Researcher: How does a binder cover a protein surface where nonpolar side chains lie right beside charged ones, without stripping water from charges that then lack a partner? That is the problem on this target, a RelE/ParE family plasmid stabilization system protein from Gemella.

The target sequence is: MEYKYQFTSHAEKDLDNILSYLEHNLVSDTAVRNFLEELRLTMENICLFPCSYKLIQNKYINNIAIRKALIMQYILYYSVDSVNKRIIIIRFSHSEQDADKFFKTMNINQ

The starting minibinder, of 76 residues, is: MEEEESLTEEELEILLDKLVRNFREVWRALRRMAEEIEDDDDDDDDEFLFDFFSELVTEFLQMFFEKEDKLKKAAR

Modeller: All structures and outcomes here are predicted, and none is measured. Two binder helices cover the target's nonpolar F7, L15, L19, L36 and L39, along with charged neighbours such as E12, D16, R33, E37 and R40. Substitutions are always in the binder. Each candidate is made from, and compared with, the best design so far, called the reference.

Researcher: What does R31I/D44P do?

Modeller: The calculation has no clear preference, so the start remains the reference. In helix 1, R31 forms a salt bridge with target E12 and lies against K13 and D16, while isoleucine reaches only D16. Binder E13 gains a backbone hydrogen bond to target R33, and loop position 44 has no steady contact either way. The lost bridge seems dispensable.

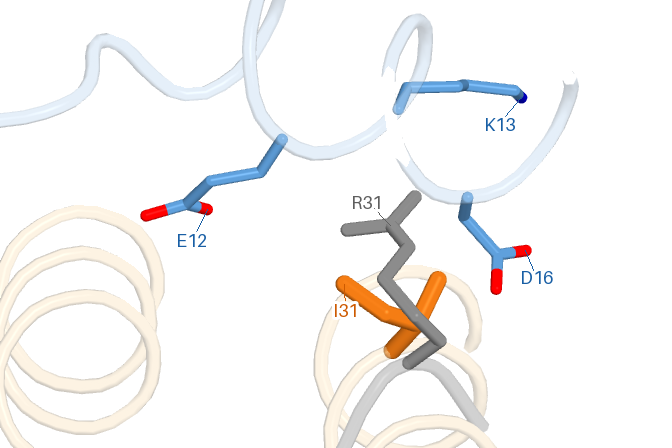
R31I beside target E12, K13 and D16, with the old side chain gray, the new one orange and target residues blue. Each close-up shows one of several predicted models, with close polar atoms joined by dashes; the text follows the consensus of the predictions, so the two can differ.

Researcher: And lengthening two acids, with D17E/D69E?

Modeller: That is a poorer predicted binder. D17 in helix 1 pairs with target R33, and D69 in helix 2 with target R40, but the glutamates only graze those arginines. Binder E68 also loses its hydrogen bond and packing with target E37, leaving like charges close together. Keeping the charge apparently does not preserve the geometry, though neither substitution can be singled out.

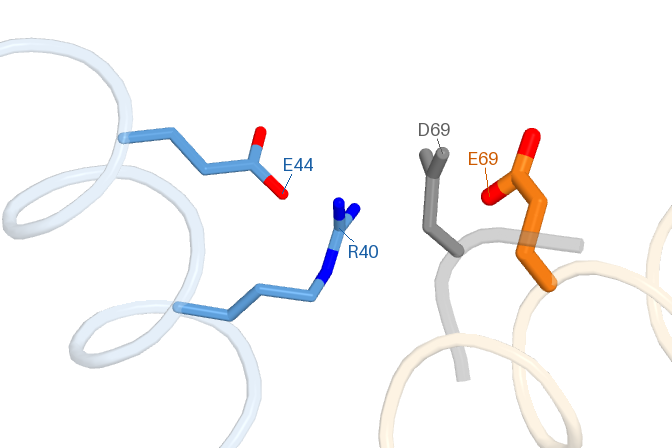
D69E with target R40 and E44.

Researcher: How does T58L/L61Y fare?

Modeller: It is strongly disfavored by the calculation. In the reference, both helix 2 residues face the target's strand: T58 touches Y5 and hydrogen-bonds to the F7 backbone, while L61 rests against F7. The candidate cannot be placed reliably, so its contacts are unknown. Removing the hydroxyl at 58 or crowding in a tyrosine at 61 could be responsible.

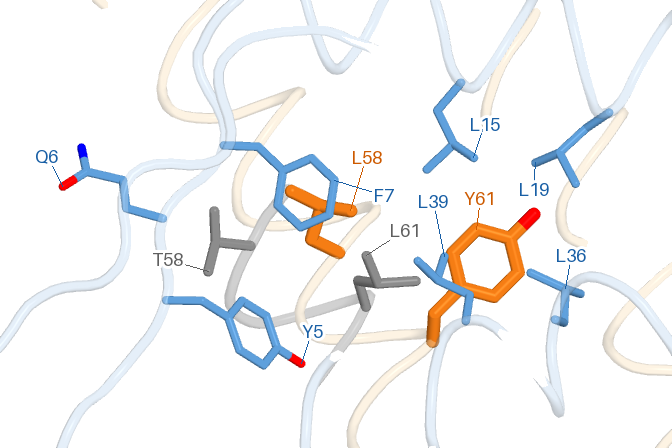
T58L/L61Y overlaid on the earlier pose, with target Y5, Q6, F7, L15, L19, L36 and L39.

Researcher: What about T58N/E68M?

Modeller: This is a better predicted binder and becomes the reference. Asparagine keeps the hydrogen bond to the target's F7 backbone and lies against Q6 and F7 instead of Y5. Further along helix 2, methionine gives up glutamate's salt bridge to target R40 and hydrogen bond to the E37 backbone, but still touches both residues and adds L36. Binder F65 trades target Y5 for L36 and M43. A more continuous nonpolar patch may explain the gain, though either substitution could contribute.

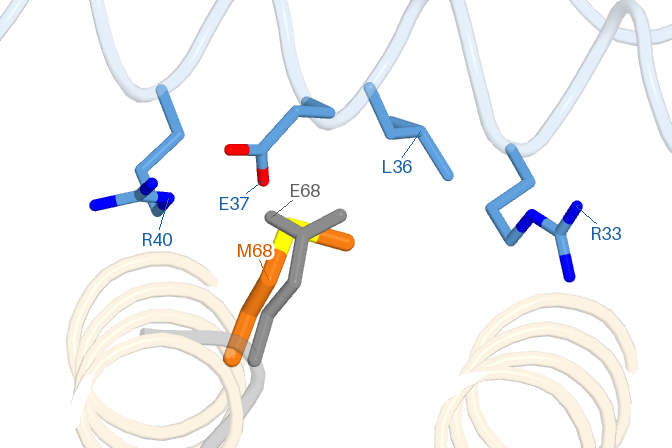
E68M among target R33, L36, E37 and R40.

Researcher: What happens with E13D/V57R?

Modeller: Predicted binding hardly changes, and the reference stays. In helix 1, D13 makes a salt bridge and a backbone hydrogen bond with target R33, which E13 only brushes. In helix 2, R57 keeps valine's contact with target E12 and adds a salt bridge. Binder E38 gains a bridge to target K13, but binder K72 and F50 lose target E37 and S9, respectively. New ion pairs may barely repay the cost of shedding water.

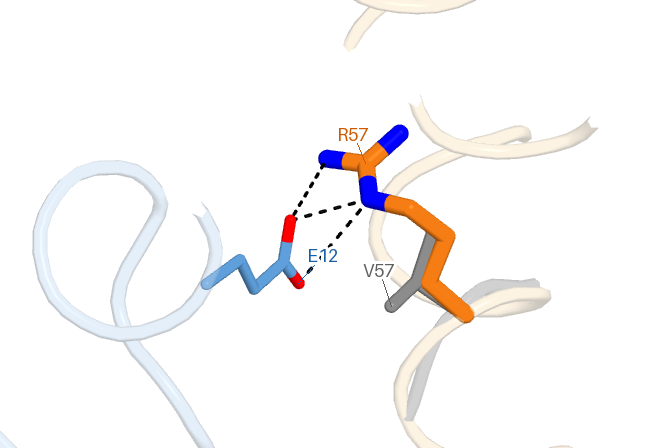
V57R next to target E12.

Researcher: And V20A/F65Y?

Modeller: The calculation disfavors it, and the pose shifts. In helix 1, alanine loses valine's contact with target L36, touching V32 and R33. F65 nestles among target L36, L39, R40 and M43, whereas tyrosine lies against only R40 and hydrogen-bonds to the L36 backbone. Binder W27 and R28 also change polar partners. Both substitutions thin the nonpolar cover around target L36, a plausible cause.

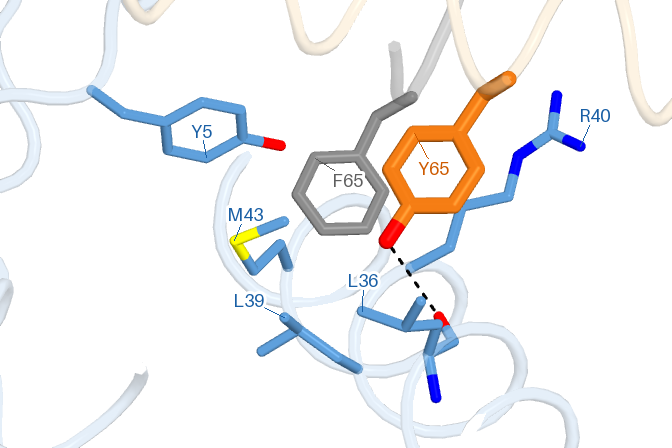
F65Y with target Y5, L36, L39, R40 and M43.

Researcher: What if two charges go, in D17Q/K72V?

Modeller: It comes out about level and is not kept. Q17 loses the salt bridge to target R33 and merely skims D29 and T30. Late in helix 2, V72 loses lysine's bridge to target E37, making only faint contact there and with R40. Neither ion pair looks essential, so the broken bridge at 17 probably does not by itself explain D17E/D69E.

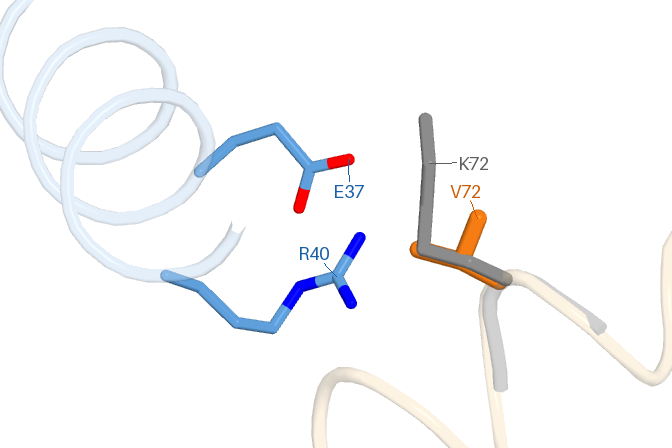
K72V near target E37 and R40.

Researcher: How about F23L/L61I?

Modeller: That gives a much poorer predicted binder. The binder's F23, in helix 1, spans target L19 and L36, while leucine reaches only L36. I61 still meets target F7, binder N58 loses target Q6, and binder V20 gains target V32. These modest changes do not fully explain so large a drop. The missing ring may leave a gap, or isoleucine's branching near the backbone may fit the helix poorly.

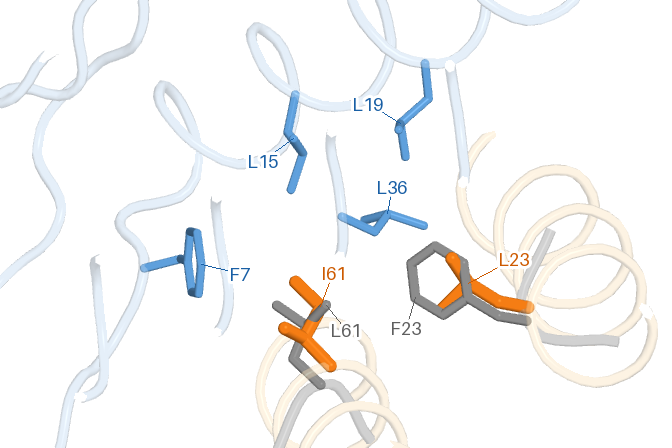
F23L/L61I with target F7, L15, L19 and L36.

Researcher: What comes of V20I/Q62M?

Modeller: It is neither favored nor disfavored, so the reference holds. Isoleucine touches target R33 and L36 just as valine does. In helix 2, methionine settles against target Y5, which glutamine scarcely reaches. Extra nonpolar bulk seems tolerated here without clear benefit.

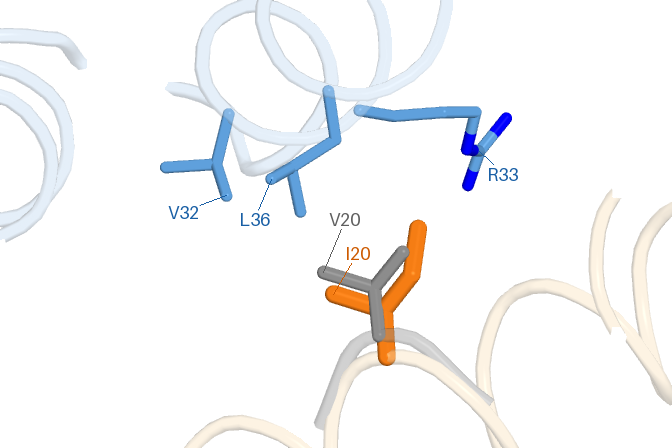
V20I beside target V32, R33 and L36.

Researcher: And S54V/V57L?

Modeller: The calculation favors this candidate, which becomes the reference. In helix 2, serine only grazes target Q6, F7 and E12, whereas valine sits against S9. L57 keeps the contact with target E12, and binder L61 now reaches target L15. The pair may fill this area more snugly, and leucine generally suits a helix better than valine, but their contributions cannot be separated.

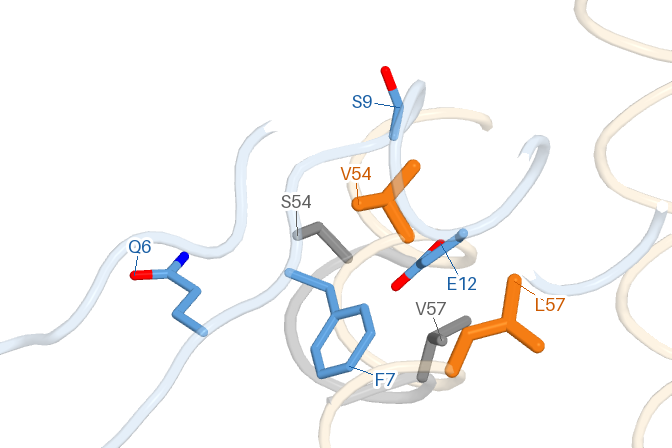
S54V/V57L with target Q6, F7, S9 and E12.

Researcher: What does R31I/L71I do in that setting?

Modeller: It is a comparable predicted binder and is not carried forward. Position 31 exchanges target K13 for E12 while keeping D16, and position 71 in helix 2 has no lasting contact before or after. Binder F23 loses target L19 and binder W27 loses its hydrogen bond to target D16, but binder E35 no longer sits close to that acid. These effects may offset one another.

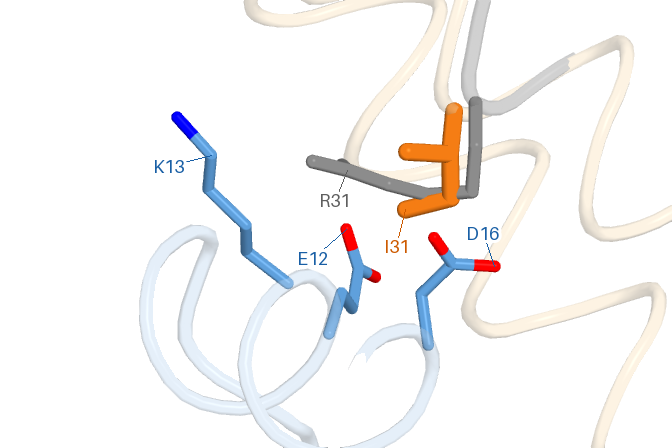
R31I with target E12, K13 and D16.

Researcher: And A34L/E59K?

Modeller: The prediction is essentially unchanged, and the reference stands. Neither position 34 in helix 1 nor 59 in helix 2 steadily touches the target in either form, which probably explains why even a charge reversal is tolerated.

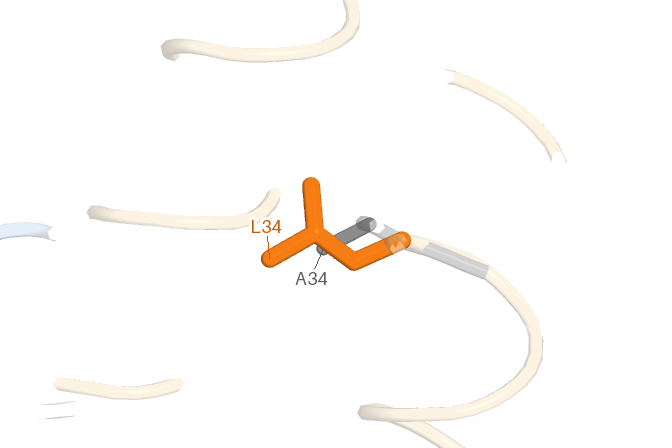
A34L, with no target residue close enough to draw.

Researcher: How does E13D/W27H compare?

Modeller: It is disfavored by the calculation. In this reference E13 already has the salt bridge and backbone hydrogen bond to target R33, and aspartate keeps both. W27, in helix 1, covers target E12, L15 and D16 and hydrogen-bonds to D16, while histidine merely rests against D16. Binder N58 also loses a hydrogen bond to target E12. The smaller ring is the likelier cause.

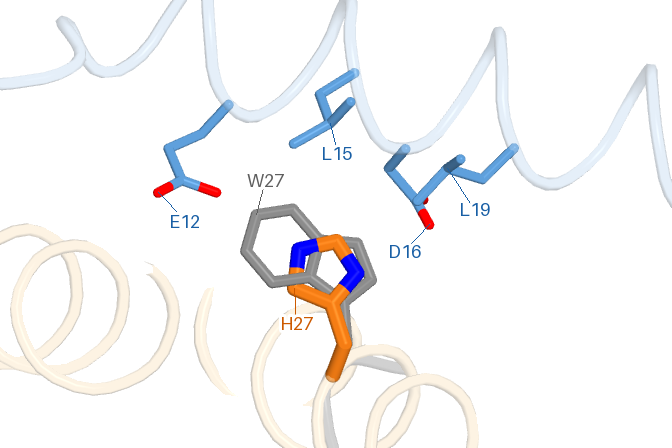
W27H beside target E12, L15, D16 and L19.

Researcher: What about W27H/R31I?

Modeller: This too is a poorer predicted binder. Histidine now hydrogen-bonds to target E12 and touches L15 and D16, while I31 again swaps target K13 for E12. Binder L61 gains target E12, but N58 loses a hydrogen bond to it, and binder F23 loses target L19. Since both W27H candidates fall behind and the other R31I candidates do not, tryptophan's broad surface probably matters more than simply having a hydrogen bond there.

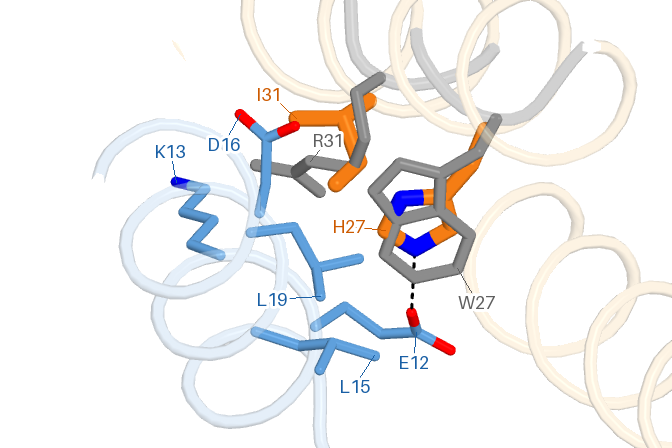
W27H/R31I with target E12, K13, L15, D16 and L19.

Researcher: And A34L/K73R?

Modeller: The calculation treats it much like the reference, which stays. Position 34 again has no steady partner, and neither does lysine or arginine at 73, near the end of helix 2.

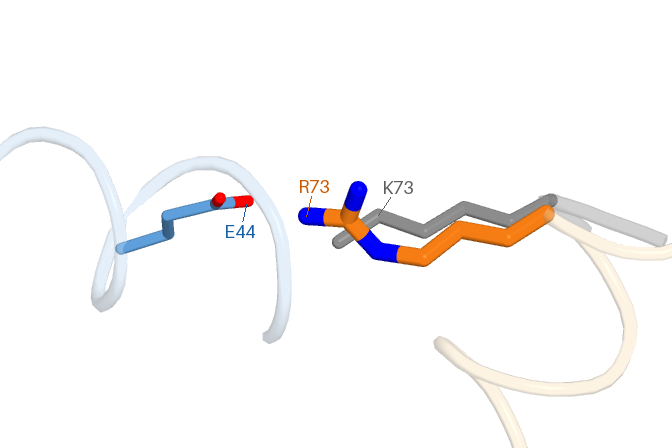
K73R with target E44.

Researcher: What follows from D42S/M68R?

Modeller: It is a far poorer predicted binder. D42 lies in the loop without steady target contact, whereas M68 lies across target L36, E37 and R40. No dependable pose emerges for the candidate. Arginine would plausibly put positive charge against the target's nonpolar L36 and positive R40, although a loop effect cannot be excluded.

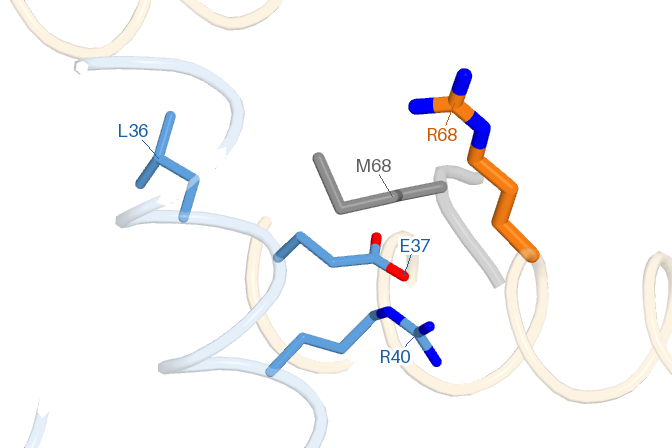
M68R overlaid on the earlier pose, with target L36, E37 and R40.

Researcher: And F50R/Q62S?

Modeller: Predicted binding is about the same, so neither is kept. In helix 2, R50 gives up phenylalanine's contact with target S9. Q62 here lies against target Y5 and hydrogen-bonds to its backbone, while serine hardly reaches it. These contacts appear to contribute little.

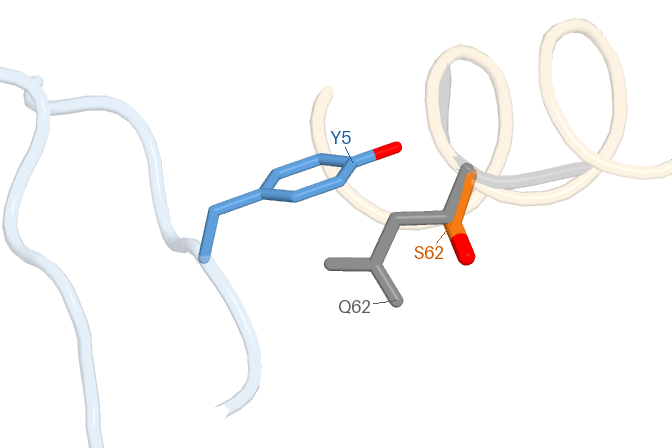
Q62S next to target Y5.

Researcher: Which design is best overall?

Modeller: The one carrying S54V/V57L/T58N/E68M. It is a far better predicted binder than the start, with a confidently modelled interface.

Its sequence is: MEEEESLTEEELEILLDKLVRNFREVWRALRRMAEEIEDDDDDDDDEFLFDFFVELLNEFLQMFFEKMDKLKKAAR

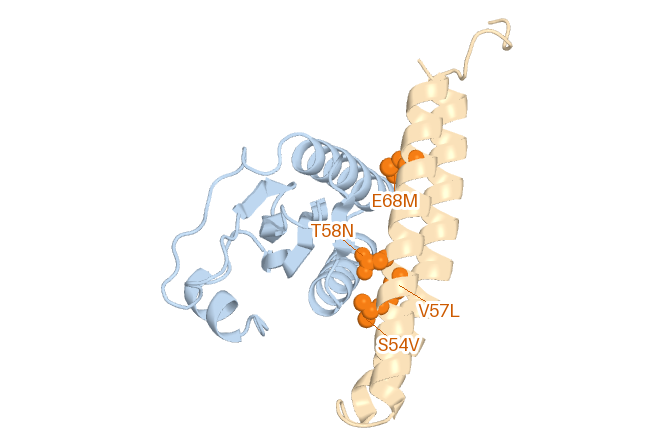
The whole final complex, with the target pale blue, the binder pale orange and side chains that differ from the start as orange spheres.

Researcher: So what does this target want from a binder?

Modeller: The predictions favor a well-fitted nonpolar face, though paired substitutions make each position's role an inference. On helix 1, that means valine or isoleucine at 20 against target L36, phenylalanine at 23 spanning target L19 and L36, and tryptophan at 27 over target L15 and D16. On helix 2, it means leucine at 61 against target F7 and L15, with phenylalanine at 65 and methionine at 68 around target L36 and R40. Valine at 54 with leucine at 57 is favored, as is a small polar residue at 58, such as asparagine, that can hydrogen-bond to the target's F7 backbone.

Peripheral salt bridges mostly look exchangeable, although binder D69 with target R40 may be worth keeping. The predictions argue against shrinking 20, 23 or 27, placing leucine at 58, using tyrosine or isoleucine at 61, adding a hydroxyl at 65, or putting arginine at 68.